Substitutions in a minibinder against a Bacillota dihydrodipicolinate synthase family protein

The target, possibly one domain of the full protein: MSKNKTFKTIFPAIAVPFNEDYTINEPEFRKYINWIASIDGIDGVVCNGHTGEITALSREERKRVVEIVNEEAGDKLTIVSGVNSESTEDAIEMARDAKEAGANGILLMPPHMWLRFE

The 63-residue starting binder: SEEEEAEKLRKKVYKKLTPEEKEILKKLKENLGIDLDIQEANMGIGIFFNEKTKFIPDFRVVQ

Predicted starting complex, target first:
């Protein structure tokens, strides 16, 4: 009975829906998060997990994404927020923002890891 | 012991960190003043705020 880690779980990386004016579509996002939280076997999510989205979302918008996820499903889901490690000072501030918004942790990513796709 | 195994795992993950990642981890501990749990994921390093999360999953990020 080896029990180094009892659970292996899959955390979907969630996408953020946008309005035509490039603002976050908050009602659609909340429906999507609520749907994910209802799926048996999903214990957590990763938000802000695309380095390309850094150019599309401001720091304030990234924090808002975490706030919405926490409001909708913070009592059901482990919330992990992606943080780009390109600048140490920015990464620390993003981590603090994520914690304040209700995230359980961060995913510290190399600057260009996401650019590769299959 | 379990404590010794956990410490070995932390050291193993720590050795794989880049200098920048080590600096970030150090500053997070200093700025947040909490014990952190570190796990590998397929896209990076998961760092969990232990004071808020009592269970740290071993996880794979998909999509």
């Amino acid at each position: 009975m080896s029990k180094n880690k009892t659970f292996k779980t899959i955390f979907p990386a969630i996408a953020v829906p946008f309005n035509e004016d490039y603002t976050i579509n908050e009602p659609e996002f909340r429906k999507y998060i609520n749907w994910i939280a209802s799926i048996d076997g999903i214990d957590g999510v990763v938000c802000n997990g695309h380095t390309g989205e850094i150019t599309a979302l401001s720091r304030e918008e990234r924090k808002r994404v975490v706030e919405i996820v926490n409001e909708e499903a913070g009592d059901k889901l482990t919330i992990v927020s992606g943080v780009n490690s390109e600048s140490t000072e920015d990464a620390i501030e993003m981590a603090r923002d994520a914690k304040e918004a209700g995230a359980n942790g961060i995913l510290l990513m190399p600057p260009h890891m996401w650019l590769r796709f299959e | 012991s379990e404590e010794e195994e956990a410490e070995k795992l932390r050291k193993k993950v720590y050795k794989k960190l880049t200098p920048e990642e080590k600096e970030i981890l150090k500053k997070l501990k200093e700025n947040l003043g909490i014990d952190l749990d570190i796990q590998e994921a397929n896209m990076g390093i998961g760092i969990f705020f232990n004071e808020k999360t009592k269970f740290i999953p071993d996880f794979r990020v998909v999509q």

The site combined a helical surface with exposed strands. The binder's second helix lay against target Thr88, Ala91, Ile92 and Arg96. Its second strand made backbone hydrogen bonds with target Asn104, Ile106 and Leu108, and its third with Thr9, Phe11 and Ala13. All structures and binding effects here were computed, and none was measured. Each variant was built from the incumbent, the best design up to that point, and compared with it.

The first variant changed binder Phe49 to His and Lys52 to Met. Phe49 had rested against target Lys99 and the stretch from Ala103 to Ile106, while Lys52 had no consistent partner. The pair was predicted to bind far worse and could not be placed reliably. Losing the hydrophobic ring seemed the likelier cause, though the effects were not separated.

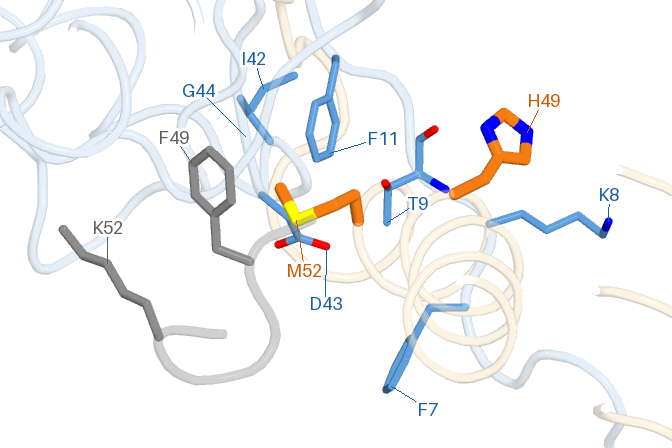
Phe49 to His and Lys52 to Met overlaid on the incumbent's pose, with target Phe7, Lys8, Thr9 and Phe11 (old side chains gray, new ones orange, target blue). Here and below, any dashes link polar atoms that lie close in one sampled model; some don't hold up in repeat predictions, and the text doesn't count them.

Binder Lys52 to Arg altered that unattached loop residue alone. Predicted binding stayed about the same. Arginine kept the charge and likewise found no lasting partner.

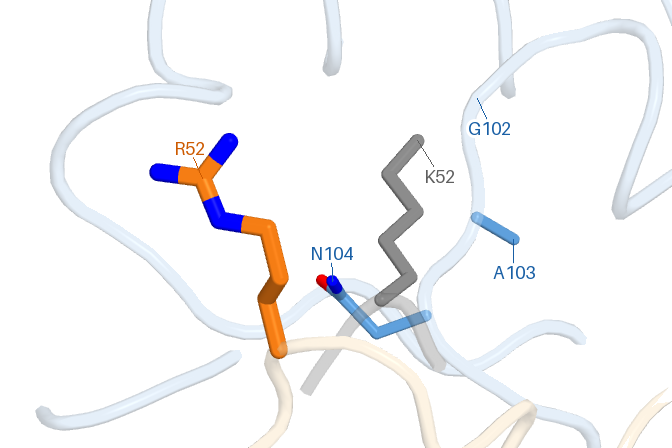
Lys52 to Arg near target Gly102, Ala103 and Asn104.

Binder Phe59 to Gln replaced a third-strand ring that lay against target Phe11. This variant was predicted to bind worse, with no dependable pose. A polar amide was probably a poor substitute for contact between aromatic rings.

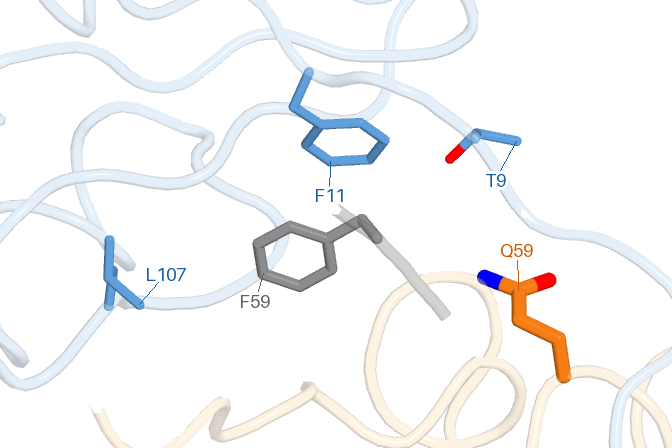
Phe59 to Gln overlaid on the incumbent's pose, with target Thr9, Phe11 and Leu107.

Binder Phe59 to Glu came with Glu23 to Asp, at a helix position that had only grazed target Thr88. Again the prediction was for worse binding and an uncertain placement. Asp23 may have contributed, but both polar replacements of Phe59 fitted a preference for a hydrophobic neighbor beside target Phe11.

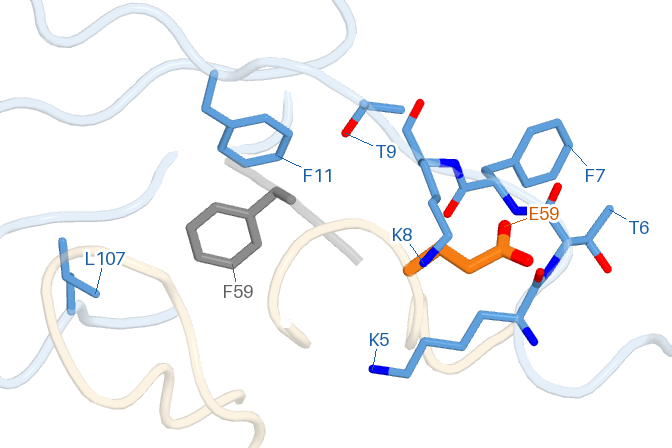
Phe59 to Glu overlaid on the incumbent's pose, with target Thr9, Phe11 and Leu107.

Next came binder Leu28 to Phe with Gly44 to Asn. The leucine had contacted target Ile92, and the glycine had brushed Leu107 and Leu108. Together they were predicted to bind far worse, and no trustworthy pose emerged. Both added bulk, so either could have crowded the interface.

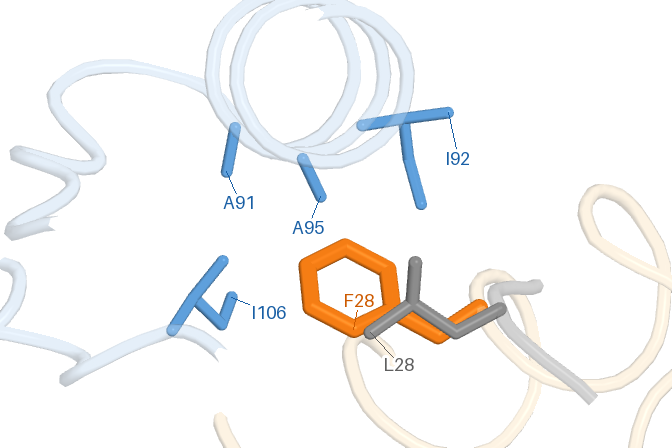
Leu28 to Phe beside target Ala91, Ile92, Ala95 and Ile106.

Binder Asn31 to Glu was paired with Met43 to Glu. Asn31 had touched target Ile92 and hydrogen-bonded to Arg96, while Met43 had skimmed Leu107, Met109, Pro110 and Met113. The variant was predicted to bind better and became the incumbent. Glu31 formed a salt bridge with target Arg96, Glu43 stayed peripheral, and binder Leu28 now reached target Ala95. The charge pairing was a plausible explanation, although neither substitution was tested alone.

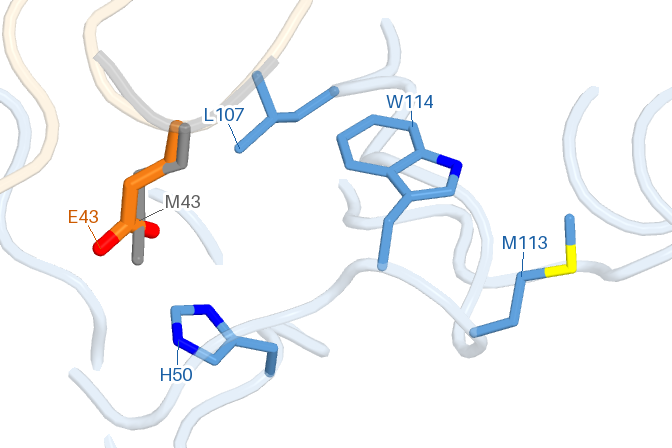
Met43 to Glu near target His50, Leu107, Met113 and Trp114.

Binder Leu28 to Ser and Ala41 to Gln followed. Leu28 had covered target Ile92 and Ala95, whereas Ala41 had only just reached Leu107. Far worse binding was predicted. Gln41 settled against target Leu107, but Ser28 hardly reached Ile92, suggesting that a small polar side chain left this hydrophobic patch poorly covered.

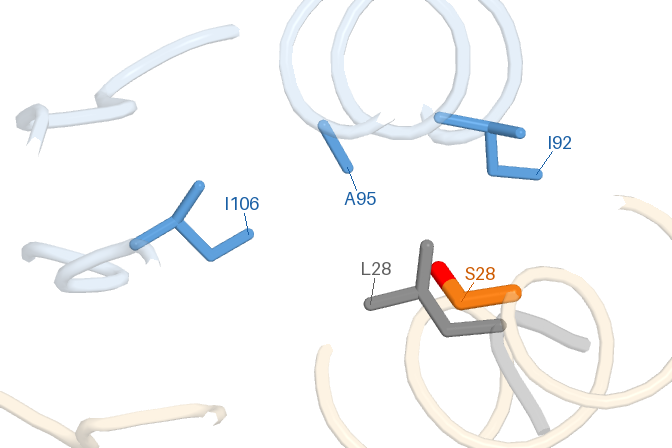
Leu28 to Ser facing target Ile92, Ala95 and Ile106.

Binder Lys27 to Leu changed another neighbor of target Ile92. It made no clear difference to predicted binding and was not kept. Leucine held the same contact, presumably doing what the lysine's hydrocarbon stem had done.

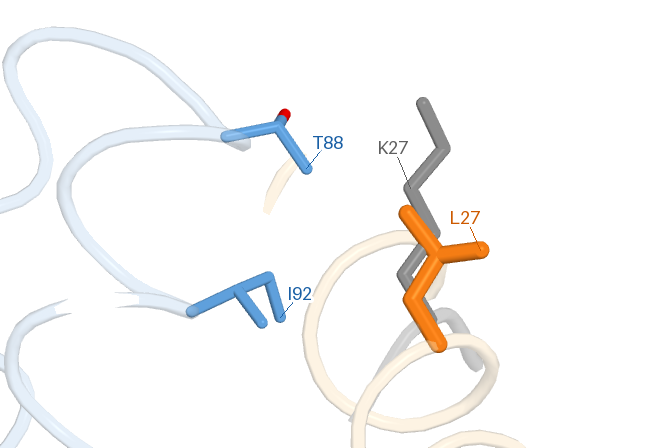
Lys27 to Leu beside target Thr88 and Ile92.

Binder Ile24 to Val was combined with Val62 to Glu. Ile24 had sat against target Thr88, Ala91 and Leu108, and Val62 had touched Ile10 and made backbone bonds to Phe11 and Ala13. The variant was predicted to bind about as well as the incumbent, which stayed. All those contacts survived, probably because valine remained branched and hydrophobic and strand pairing relied on main-chain atoms.

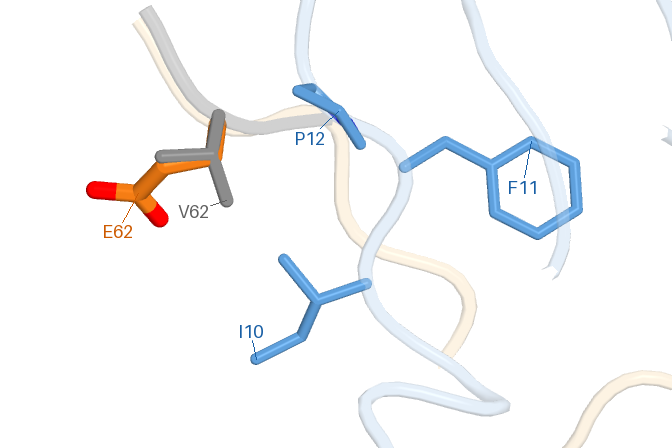
Val62 to Glu alongside target Ile10, Phe11 and Pro12.

Another variant changed binder Phe49 to Thr and Arg60 to Phe. Phe49 had lain between target Lys99 and Ala103 to Gly105, and Arg60 had paired through its backbone with Thr9 and Phe11. It was predicted to bind far worse and lacked a reliable pose. Threonine probably could not fill the ring's space, though Phe60 may have shared the blame.

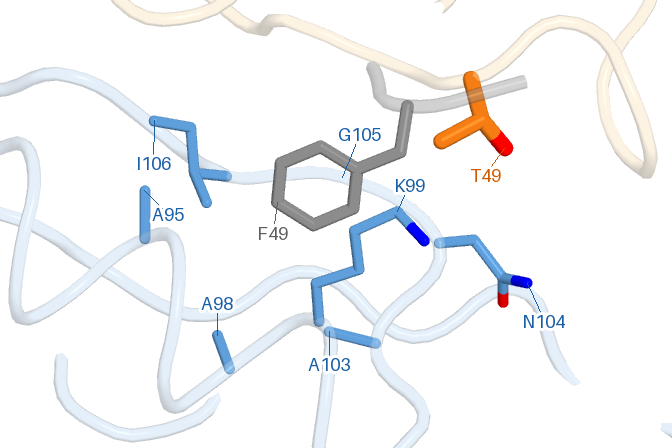
Phe49 to Thr among target Ala95, Lys99, Ala103 and Ile106.

Binder Phe49 to Tyr revisited that ring, together with Phe48 to His, whose phenylalanine had contacted target Val80. Here too the prediction was far worse binding. Tyr49 kept the old contacts and added a hydrogen bond to the backbone of target Ala95, while His48 left Val80 and only brushed Asn104 and Gly105. The lost hydrophobic contact, or the cost of burying a hydroxyl, could have outweighed the new bond.

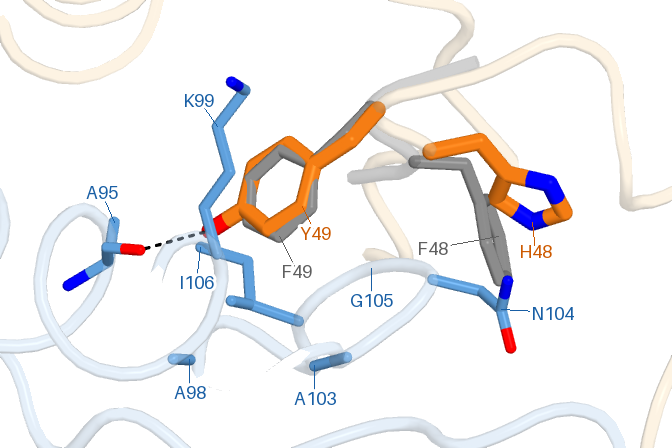
Phe49 to Tyr and Phe48 to His, with target Ala95, Lys99, Asn104 and Gly105.

Binder Glu20 to Phe arrived with Gln39 to Ala. Glu20 had lightly touched target Glu86 and Thr88, and Gln39 had no regular partner. This combination was predicted to bind far better, and both substitutions were carried forward. Phe20 lay against target Glu86 and Ser87, while Ala39 stayed off the target. Nearby, binder Glu40 gained a salt bridge with target Lys5, and binder Asn42 met target Phe7. Either the new ring or a repositioned first strand might have been responsible.

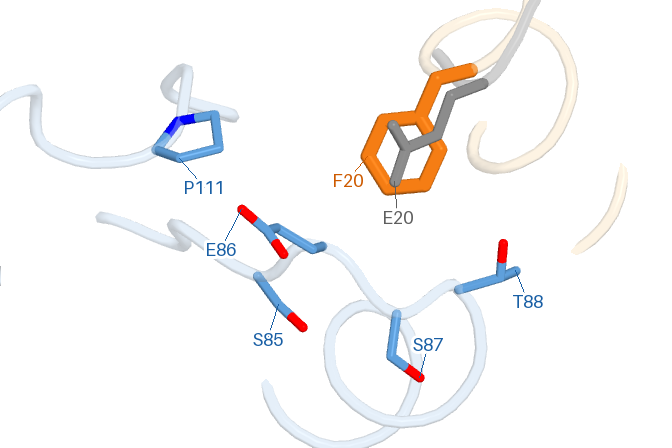
Glu20 to Phe near target Glu86, Ser87, Thr88 and Pro111.

Binder Phe20 to Glu then removed the ring from target Glu86 and Ser87 while leaving Ala39. Predicted binding was essentially unchanged, so the incumbent kept Phe20. The restored glutamate made no lasting contact. The earlier gain therefore seemed to owe more to Ala39, perhaps through the binder's own conformation.

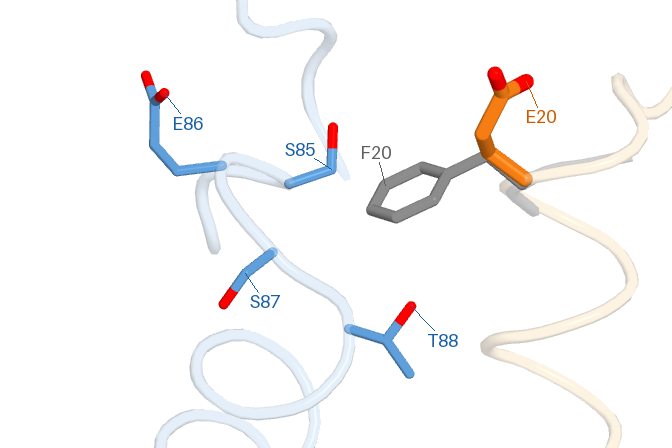
Phe20 to Glu near target Ser85, Glu86, Ser87 and Thr88.

Binder Arg60 to Met changed a residue that now touched target Phe7 besides pairing with Thr9 and Phe11. The two designs were predicted to bind about equally, and arginine stayed. Methionine preserved all these interactions, so the charge appeared dispensable.

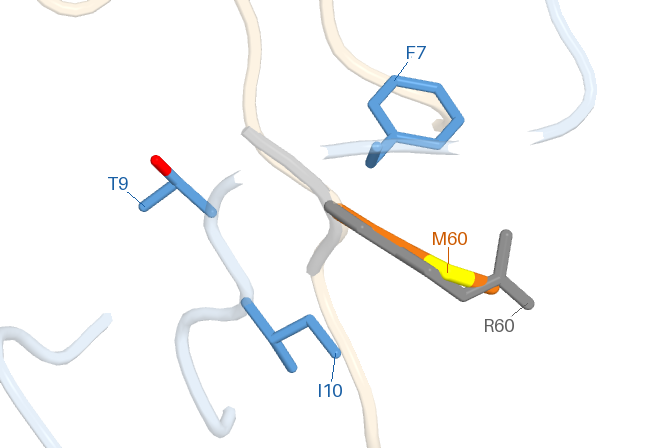
Arg60 to Met beside target Phe7, Thr9 and Ile10.

Binder Gly44 to Leu put a side chain where glycine had skirted target Leu107, Leu108 and Pro110. The result was predicted to bind worse. Leucine contacted target Leu107, Met109, Pro110 and Met113, but binder Glu40 lost target Lys5 and binder Asn42 lost target Phe7. The bulk may have displaced that segment, an idea also consistent with the Asn44 variant.

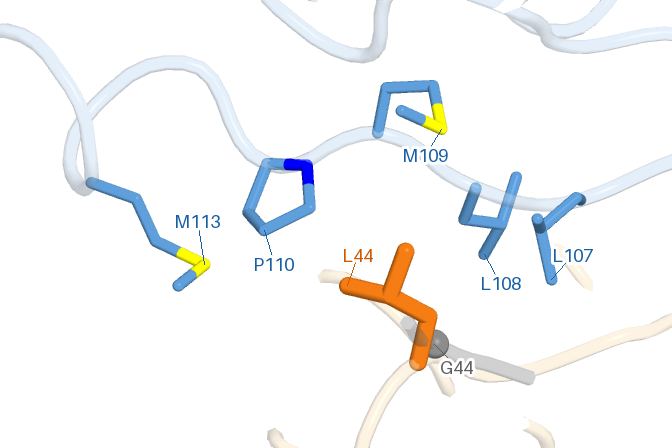
Gly44 to Leu against target Leu107, Met109, Pro110 and Met113.

Binder Leu28 to Gln and Glu40 to Ile changed the residue covering target Ile92 and Ala95 and a salt-bridge partner of target Lys5. Predicted binding was far worse. Gln28 made only glancing contacts, Ile40 could not pair with a charge, and binder Asp58 also lost its bridge to target Lys5. Either substitution could have accounted for the drop.

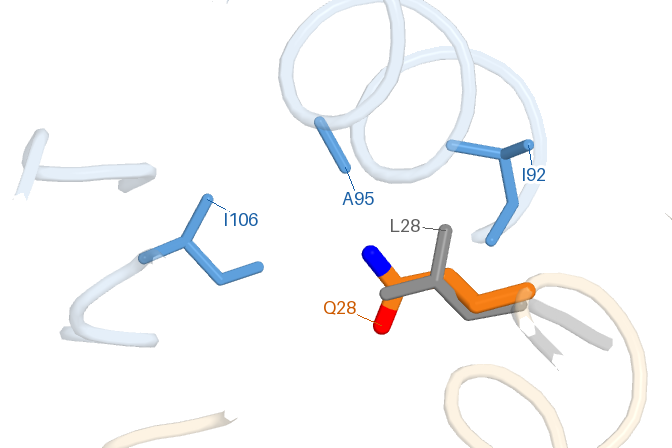
Leu28 to Gln facing target Ile92, Ala95 and Ile106.

Binder Asn50 to Met replaced a loop residue in faint contact with target Asn104. It was predicted to bind better and was kept. Met50 had no stable target partner, but binder Lys52 and Thr53 gained hydrogen bonds to target Ala103 and Asn104, involving main-chain atoms. The benefit was probably indirect, through a reshaped loop.

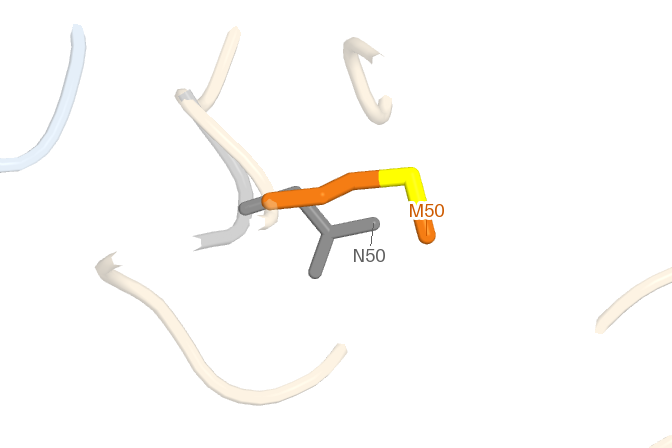
Asn50 to Met, with no target residue close enough to be drawn.

That variant was the best overall, carrying Glu20 to Phe, Asn31 to Glu, Gln39 to Ala, Met43 to Glu and Asn50 to Met. It had a confidently modelled interface and was predicted to bind far better than the start.

Its sequence: SEEEEAEKLRKKVYKKLTPFEKEILKKLKEELGIDLDIAEANEGIGIFFMEKTKFIPDFRVVQ

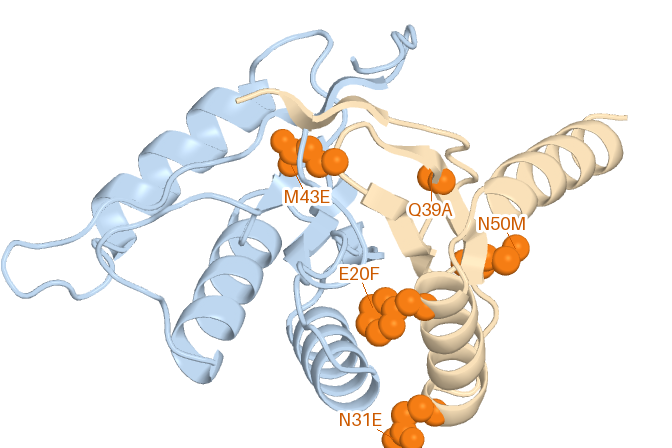
The final complex, with the target pale blue, the binder pale orange and side chains that differ from the start as orange spheres.

The predictions favored a binder that paired its backbone with target Thr9, Phe11 and Ala13 on one strand and Asn104, Ile106 and Leu108 on another, backed by hydrophobic side chains. These were binder Phe59 at target Phe11, Phe48 at Val80, Phe49 beside Lys99 and Gly105, and Leu28 over Ile92 and Ala95. Only Phe59 was replaced alone, so the case for the other three was less direct. Acidic residues facing target Arg96 and Lys5 also accompanied better predicted binding.

Binder positions 20, 24, 27, 52, 60 and 62 tolerated at least one alternative, while Ala39 and Met50 appeared to help without touching the target. The predictions argued against polar replacements for the hydrophobic anchors, a larger ring at binder position 28 and added bulk at Gly44, even when a substitution brought new contacts.